# A nanobody against a bacterial HIT family hydrolase

The target is a bacterial hydrolase of the histidine triad (HIT) family. Its site consists mostly of loops, with a few strand residues and a little helix.

Target sequence: MTETHCVFCRIVAGEIPSTRVIEDARTLCFMDINPATPGHCLVIPKIHRENIYTMAEDECLDVMRTTKRVVDAIASTLKPEGLNLLQANGLHAWQTVFHFHIHVIPRYVNDPIKLPWIPRHGDAEEVRRNGERIRSFFG

Starting nanobody (VHH): EVQLVESGGGLVQAGGSLRLFCAASGFTLSFYLTAWLRQAPGKRREWVALIAIDGDLRYADSVKDRFTISRDNAKNTVSLQMNSLKPEDTAIYFCARFGIFGGQLWGQGTQVTVSS

A model of the two together, with the target as the first chain:
Amino acid sequence: MTETHCVFCRIVAGEIPSTRVIEDARTLCFMDINPATPGHCLVIPKIHRENIYTMAEDECLDVMRTTKRVVDAIASTLKPEGLNLLQANGLHAWQTVFHFHIHVIPRYVNDPIKLPWIPRHGDAEEVRRNGERIRSFFG
Amino acid sequence: EVQLVESGGGLVQAGGSLRLFCAASGFTLSFYLTAWLRQAPGKRREWVALIAIDGDLRYADSVKDRFTISRDNAKNTVSLQMNSLKPEDTAIYFCARFGIFGGQLWGQGTQVTVSS
Repeated sequence: MTETHCVFCRIVAGEIPSTRVIEDARTLCFMDINPATPGHCLVIPKIHRENIYTMAEDECLDVMRTTKRVVDAIASTLKPEGLNLLQANGLHAWQTVFHFHIHVIPRYVNDPIKLPWIPRHGDAEEVRRNGERIRSFFG
Repeated sequence: EVQLVESGGGLVQAGGSLRLFCAASGFTLSFYLTAWLRQAPGKRREWVALIAIDGDLRYADSVKDRFTISRDNAKNTVSLQMNSLKPEDTAIYFCARFGIFGGQLWGQGTQVTVSS
């Protein structure tokens, strides 16, 4: 094994302590120990997958099902004013742990979270062309 | 102020070695993924080596087995040991850190020139 130090795999195995929220046979939700806001947690597949490209479709569905259950629980308990789901794939999308994970981030009025980008006016022709290129993949 | 500062670049003969350093101030490196990237004249910036938050190390195929990234948490620094240098390694080398909440931060870069 060339990769034995994945921190999330070790959490799944119980080798590293975590505050678990819920889990099923294939997924785990646990609290982020460096939370962005109160209630910030992570939903992961138990199997090691680095990013969305290496996930099977049914694995994505399993993780999203658990995510929905967690979101509903947060809404009923912590009652945040909003919520973000964030998932990153690759270095340049700022993925920092190479085990697929969805951040569940409750949002509160005046919390310190800032968006990482500034929206810009799009070139309508470029937008159209890019849409056509993506669509062509599906035939 | 939050910044990254690279050092250790210079001119070296092919087959030689250099060690680059990146010092972080105003934040803790171990909360972020840190990477070295490089940009040769007329080419796009490409990643070279990275160290993830959990310590996972990754290298571009072009430098694998020649370059080694390491992090010193006590000194809040990351370094890149570059061995068996080739003329195609000539580039400006950048230290960068990444995090979904902190975005990206880049140093100013340090020139590495490998003469044949």

Every structure and outcome here comes from computational prediction of the interface, not from measurement. Numbering runs sequentially along each chain, without an antibody scheme, and residues are the binder's unless identified as the target's. Each design mutates the incumbent, the best design so far.

## The CDR2 face and neighboring CDR1

Would D54G make a stronger or a weaker candidate than the starting nanobody?

Stronger, by prediction, and it becomes the incumbent. In CDR2, D54 rests against target V7 and hydrogen-bonds to its backbone, whereas glycine only grazes it. I53 gains contact with target V97, F101 trades target A36 and H40 for target I113, and binder F98 loses target W94. Glycine's small size or flexibility may let the loop settle in a way that outweighs the lost bond.

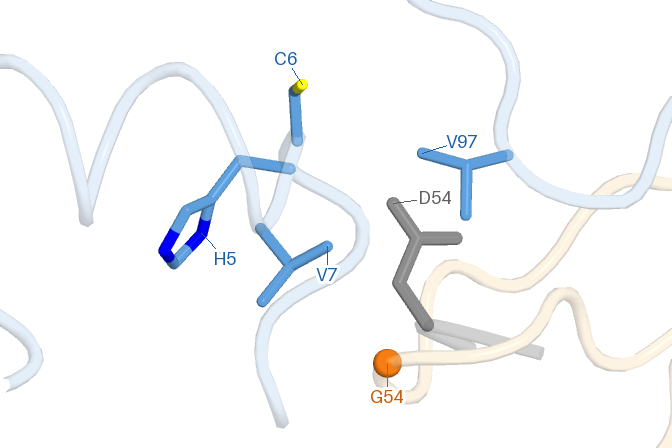
D54G near target H5, C6, V7 and V97, with the old side chain gray, the new residue orange and the target blue. Only one of the repeated predictions is pictured each time, with dashes for its possible hydrogen bonds; some don't hold up in repeat predictions, and the text doesn't count them.

A colleague thinks L33N with L50V alters binding. Is that so?

Yes, predicted binding is far poorer, and the incumbent stays. L33 in CDR1 and L50 in CDR2 both lie against target L91 and F98, and L33 also meets target T96. The mutant cannot be placed reliably. A polar asparagine and a shorter valine plausibly cover this hydrophobic patch poorly, though their effects cannot be separated.

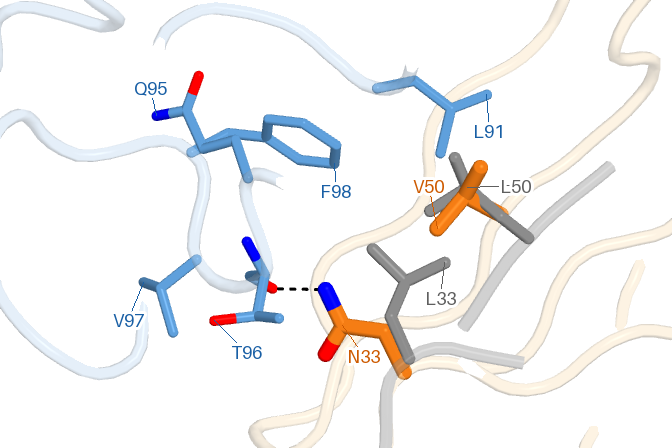
L33N and L50V beside target L91, T96 and F98.

How does L50Y fare against the incumbent?

It fares far worse in the model and is dropped. Leucine fits against target L91 and F98, while tyrosine leaves no dependable binding arrangement. Its rigid, hydroxyl-bearing ring is probably too bulky here.

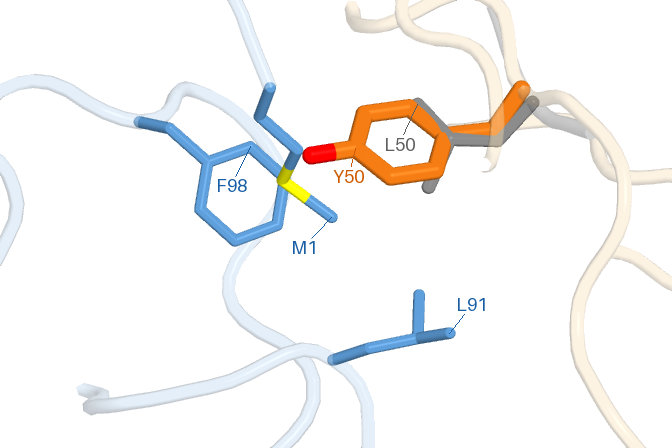
L50Y with target M1, L91 and F98.

## Around target T96

Is I100E better, worse or the same for predicted binding?

About the same, so it is not kept. In CDR3, I100 leans on target H103. Glutamate preserves that contact and hydrogen-bonds to target T96 and H103, while F101 gains target H103 and loses target I113. The new bonds may only just repay the cost of taking a charge out of water.

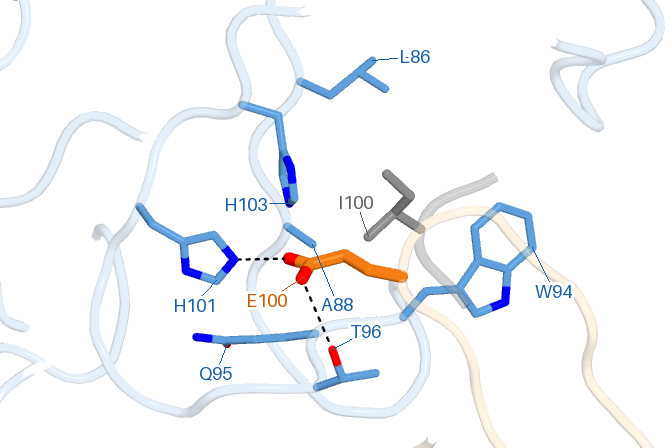
I100E among target L86, T96, H101 and H103.

What would you expect from I53L?

Expect roughly unchanged binding, and no change of incumbent. This CDR2 residue keeps its packing against target T96 and the hydrogen bond between their backbones, losing only target V97. The T96 interactions seem to matter more than the side chain's branching.

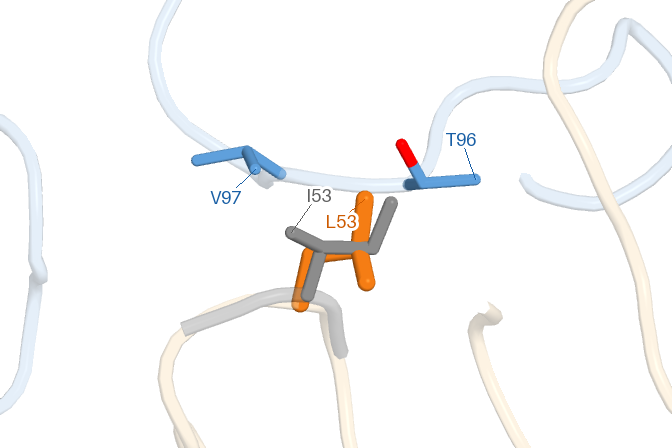
I53L next to target T96 and V97.

What do I53H and L57T together mean for target engagement?

Much weaker engagement is predicted, and neither is kept. I53 contacts target T96 and V97, whereas L57, also in CDR2, has no stable target partner. The mutant's placement is uncertain. Histidine may suit position 53 less than an aliphatic residue does, but L57T could also disturb the loop.

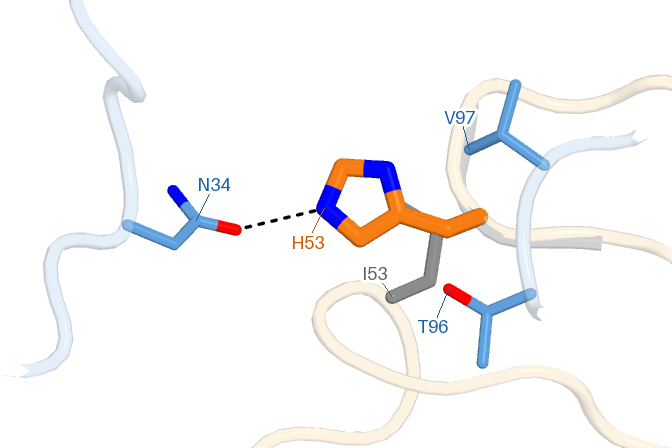
I53H with target N34, T96 and V97.

Would G54L with I100V be a stronger or a weaker candidate?

Far weaker, the model suggests, so the incumbent stands. G54 skims target V7 and I100 meets target H103, but the mutant yields no trustworthy complex. Leucine may crowd or stiffen CDR2, and valine shortens the reach of CDR3. Either could be responsible.

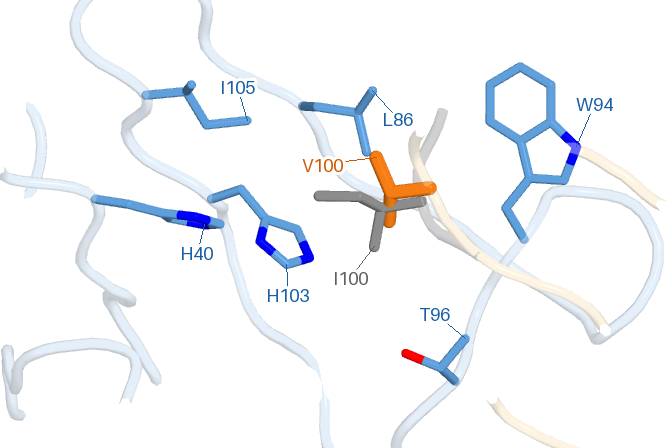
I100V among target L86, T96, H103 and I105.

Is it true, as a colleague suspects, that A52G makes a difference?

Yes, computed binding is far worse, and alanine stays. Its methyl group in CDR2 sits against target F98, and without it no convincing complex emerges. Glycine may leave a gap, loosen the backbone beside the bond from I53 to target T96, or both.

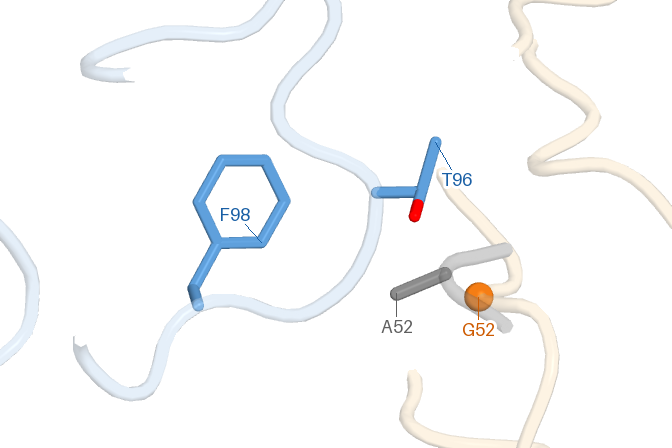
A52G beside target T96 and F98.

## The edges near target H5, V7 and W94

How does a design with I53Q, G54W and Q104L fare?

Far worse, by prediction, and it is discarded. In the incumbent, I53 holds target T96 and V97, G54 brushes target V7, and Q104 in CDR3 lightly meets target W94. The new contacts are too uncertain to read. Tryptophan could crowd CDR2, but no mutation is isolated.

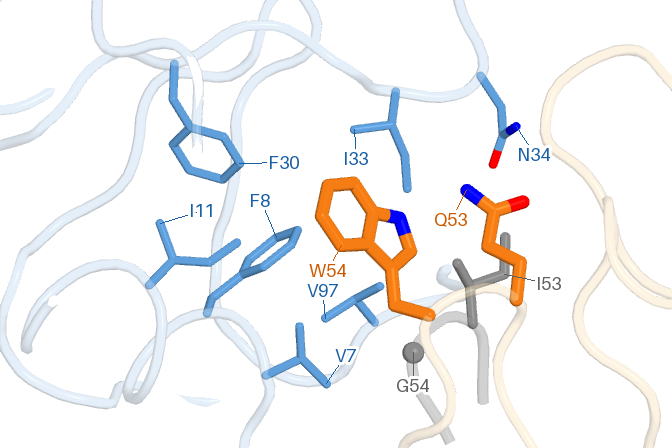
G54W and I53Q near target V7, F8, N34 and V97.

Is L33S with Q104E better, worse or the same?

Worse in the model, so the incumbent remains. S33 keeps contact with target T96 and hydrogen-bonds to its backbone, but gives up target L91 and F98. E104 turns a faint contact with target W94 into packing and a hydrogen bond. Elsewhere, F101 gains target A36 and I53 loses target V97. The lost hydrophobic cover likely outweighs the added bonds.

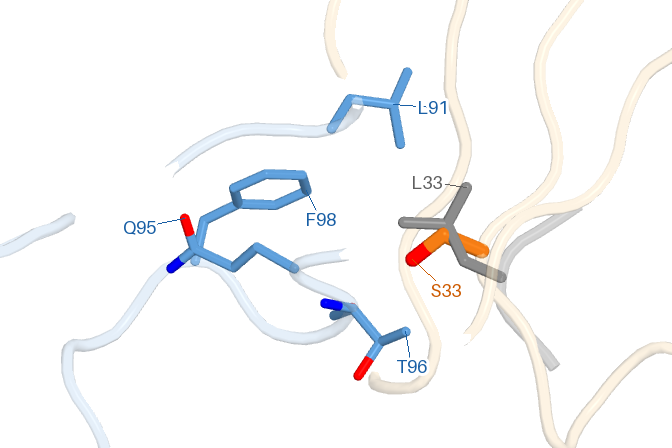
L33S with target L91, Q95, T96 and F98.

What would you expect if D56E and G102H were applied together?

Expect binding to stay about level, with neither carried forward. In CDR2, D56 rests on target H5, while the longer glutamate only brushes target E3, H5 and F98. In CDR3, histidine loses the faint contacts of G102 with target W94 and P116, and F101 gains target A36. These small shifts may cancel or simply matter little.

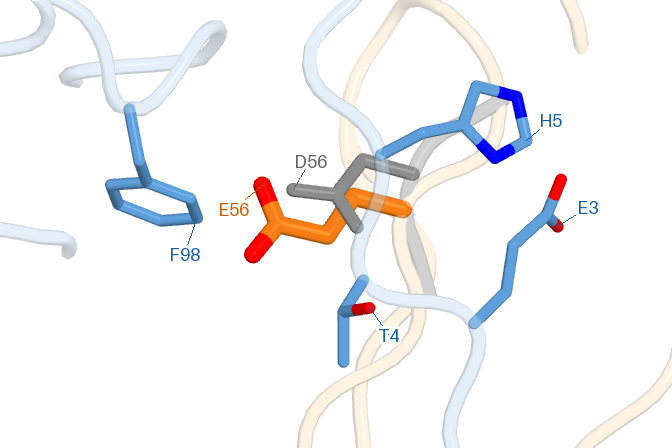
D56E near target E3, T4, H5 and F98.

What is the consequence of D56E with Q104E for engagement?

Stronger engagement is predicted, making this the incumbent. Residue 56 still rests on target H5, residue 104 still only grazes target W94, and I100 loses its packing against target H103. These contacts do not explain the gain, and neither mutation can be credited alone.

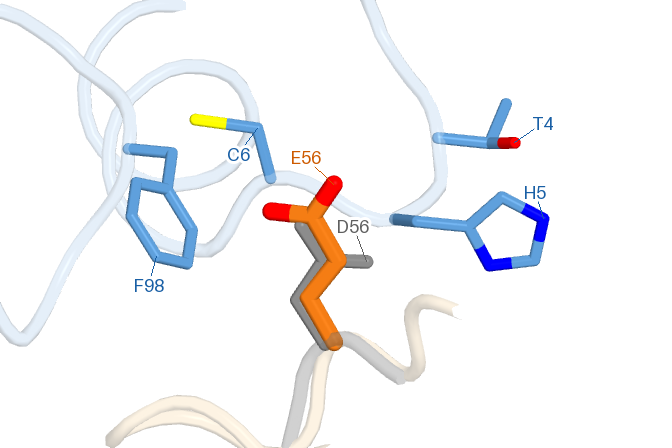
D56E beside target T4, H5, C6 and F98.

## The histidine pocket and the loops around it

Would I100E with F101I be a stronger or a weaker candidate?

Stronger, as modelled, and both join the incumbent. I100 has only glancing contacts, whereas E100 nestles among target A88, Q95, T96, H101 and H103. It hydrogen-bonds to both histidines and to the side chain and backbone of target T96. I101 keeps target I105 and I113 but sheds target A36 and L86. L50 and E104 gain packing against target L91 and W94, respectively.

A carboxylate suits this cluster of hydrogen-bond donors. Because I100E alone is neutral in an earlier incumbent, its benefit may depend on a smaller neighbor at 101 or on the mutations adopted since. F101I could also help by itself.

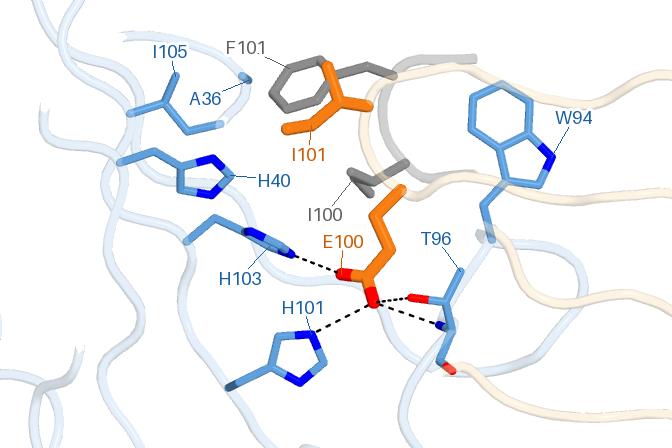
I100E and F101I with target T96, H101, H103 and I105.

A colleague expects L50F with E56Y to shift binding. Does it?

Yes, predicted binding falls sharply, and the pair is rejected. L50 lies against target L91 and F98, and E56 skims target H5 and F98. With both rings added, the model finds no reliable fit. The resemblance to L50Y suggests crowding at 50, though E56Y may contribute.

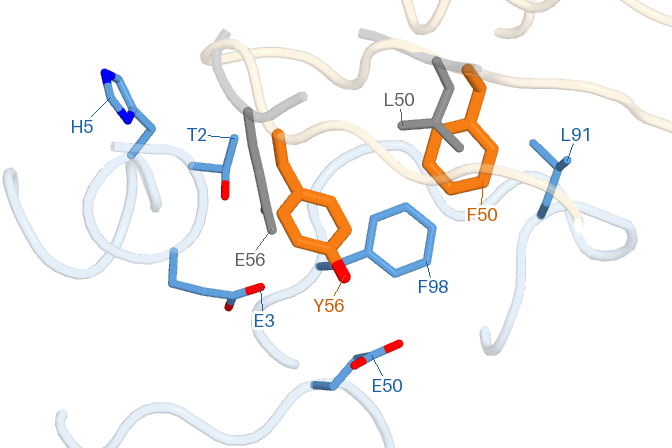
E56Y and L50F near target H5, E50, L91 and F98.

How does E100L with I101L fare against the incumbent?

It fares worse in the prediction and is not kept. L100 contacts target L86 and H103 but loses glutamate's hydrogen bonds. L101 retains target I113 and exchanges target I105 for L86. Losing the polar network is the likeliest cause, although both positions change.

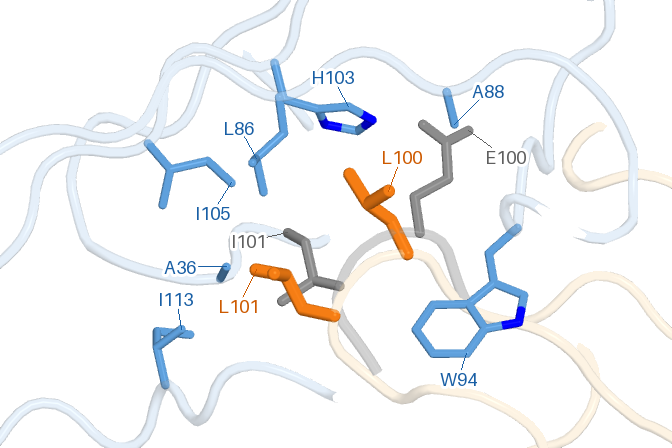
E100L and I101L among target L86, H103, I105 and I113.

Is the combination of F31L, T34I and G99S better, worse or the same?

Better, as computed, and it becomes the incumbent. In CDR1, L31 meets target N34 just as phenylalanine does, and binder position 34 has no lasting target contact either way. In CDR3, S99 grazes target W94 and T96 like glycine, while I101 loses target I113. The contacts leave the gain unexplained, though better support for the loops is possible.

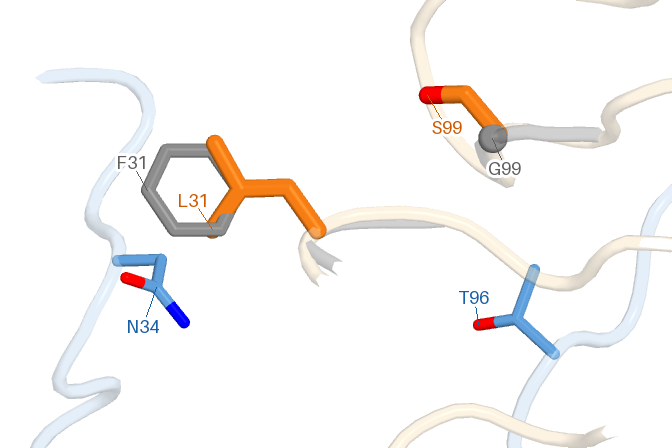
G99S and F31L with target N34 and T96.

What would you expect from A52I, G54R and G102S together?

Expect weaker binding, with the incumbent retained. I52 still meets target F98, R54 makes fuller contact with target V7 than glycine does, and S102 keeps a faint touch on target P116. However, I53 loses both its backbone hydrogen bond and its packing with target T96. Larger neighbors on either side may push it out of position.

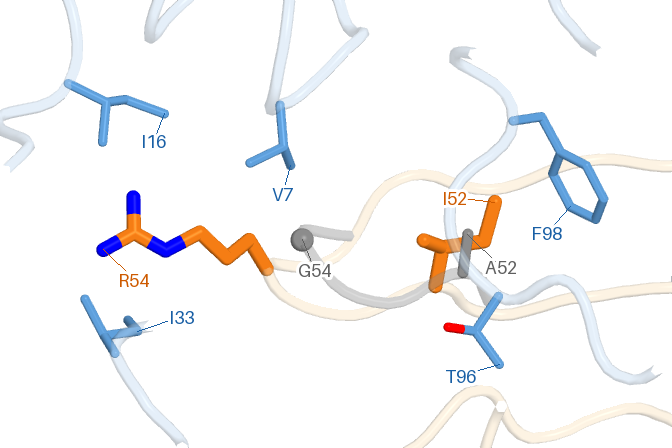
A52I and G54R near target V7, T96 and F98.

## The whole interface

The best design carries F31L, T34I, D54G, D56E, G99S, I100E, F101I and Q104E. It is predicted to bind far better than the starting nanobody, and its interface is modelled with confidence.

Final sequence: EVQLVESGGGLVQAGGSLRLFCAASGFTLSLYLIAWLRQAPGKRREWVALIAIGGELRYADSVKDRFTISRDNAKNTVSLQMNSLKPEDTAIYFCARFSEIGGELWGQGTQVTVSS

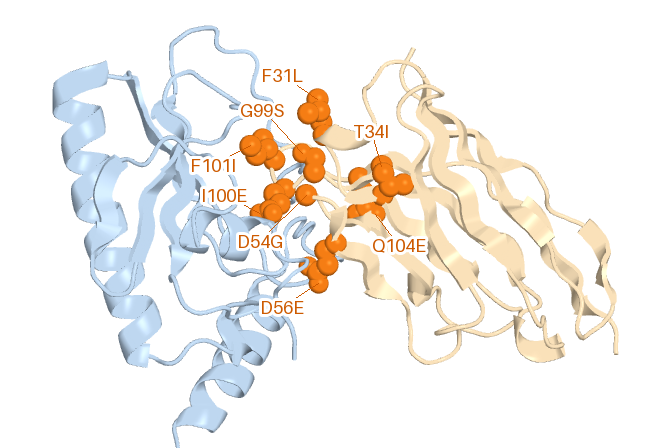
The final complex, with the target pale blue, the binder pale orange and the side chains that differ from the start as orange spheres.

The predictions favor closely fitted hydrophobic cover for target L91 and F98, supplied by leucines at 33 and 50, alanine at 52 and framework W47. R58, never varied, also lies against target F98 and forms a salt bridge with target E50. In CDR2 they favor isoleucine or leucine at 53, its backbone bonded to target T96, followed by glycine at 54.

In CDR3, the preferred pairing is glutamate at 100, bonded to target T96, H101 and H103, with isoleucine at 101 against target I105. Binder F98 and E104 meet target W94, and E104 is favored together with E56, which rests on target H5. L31, I34 and S99 are supported only as a group.

The predictions argue most directly against tyrosine at 50 and glycine at 52. Designs with several mutations also caution against phenylalanine at 50, polar residues at 33 or 53, bulk on either side of 53, and trading the hydrogen bonds of E100 for hydrophobic contact.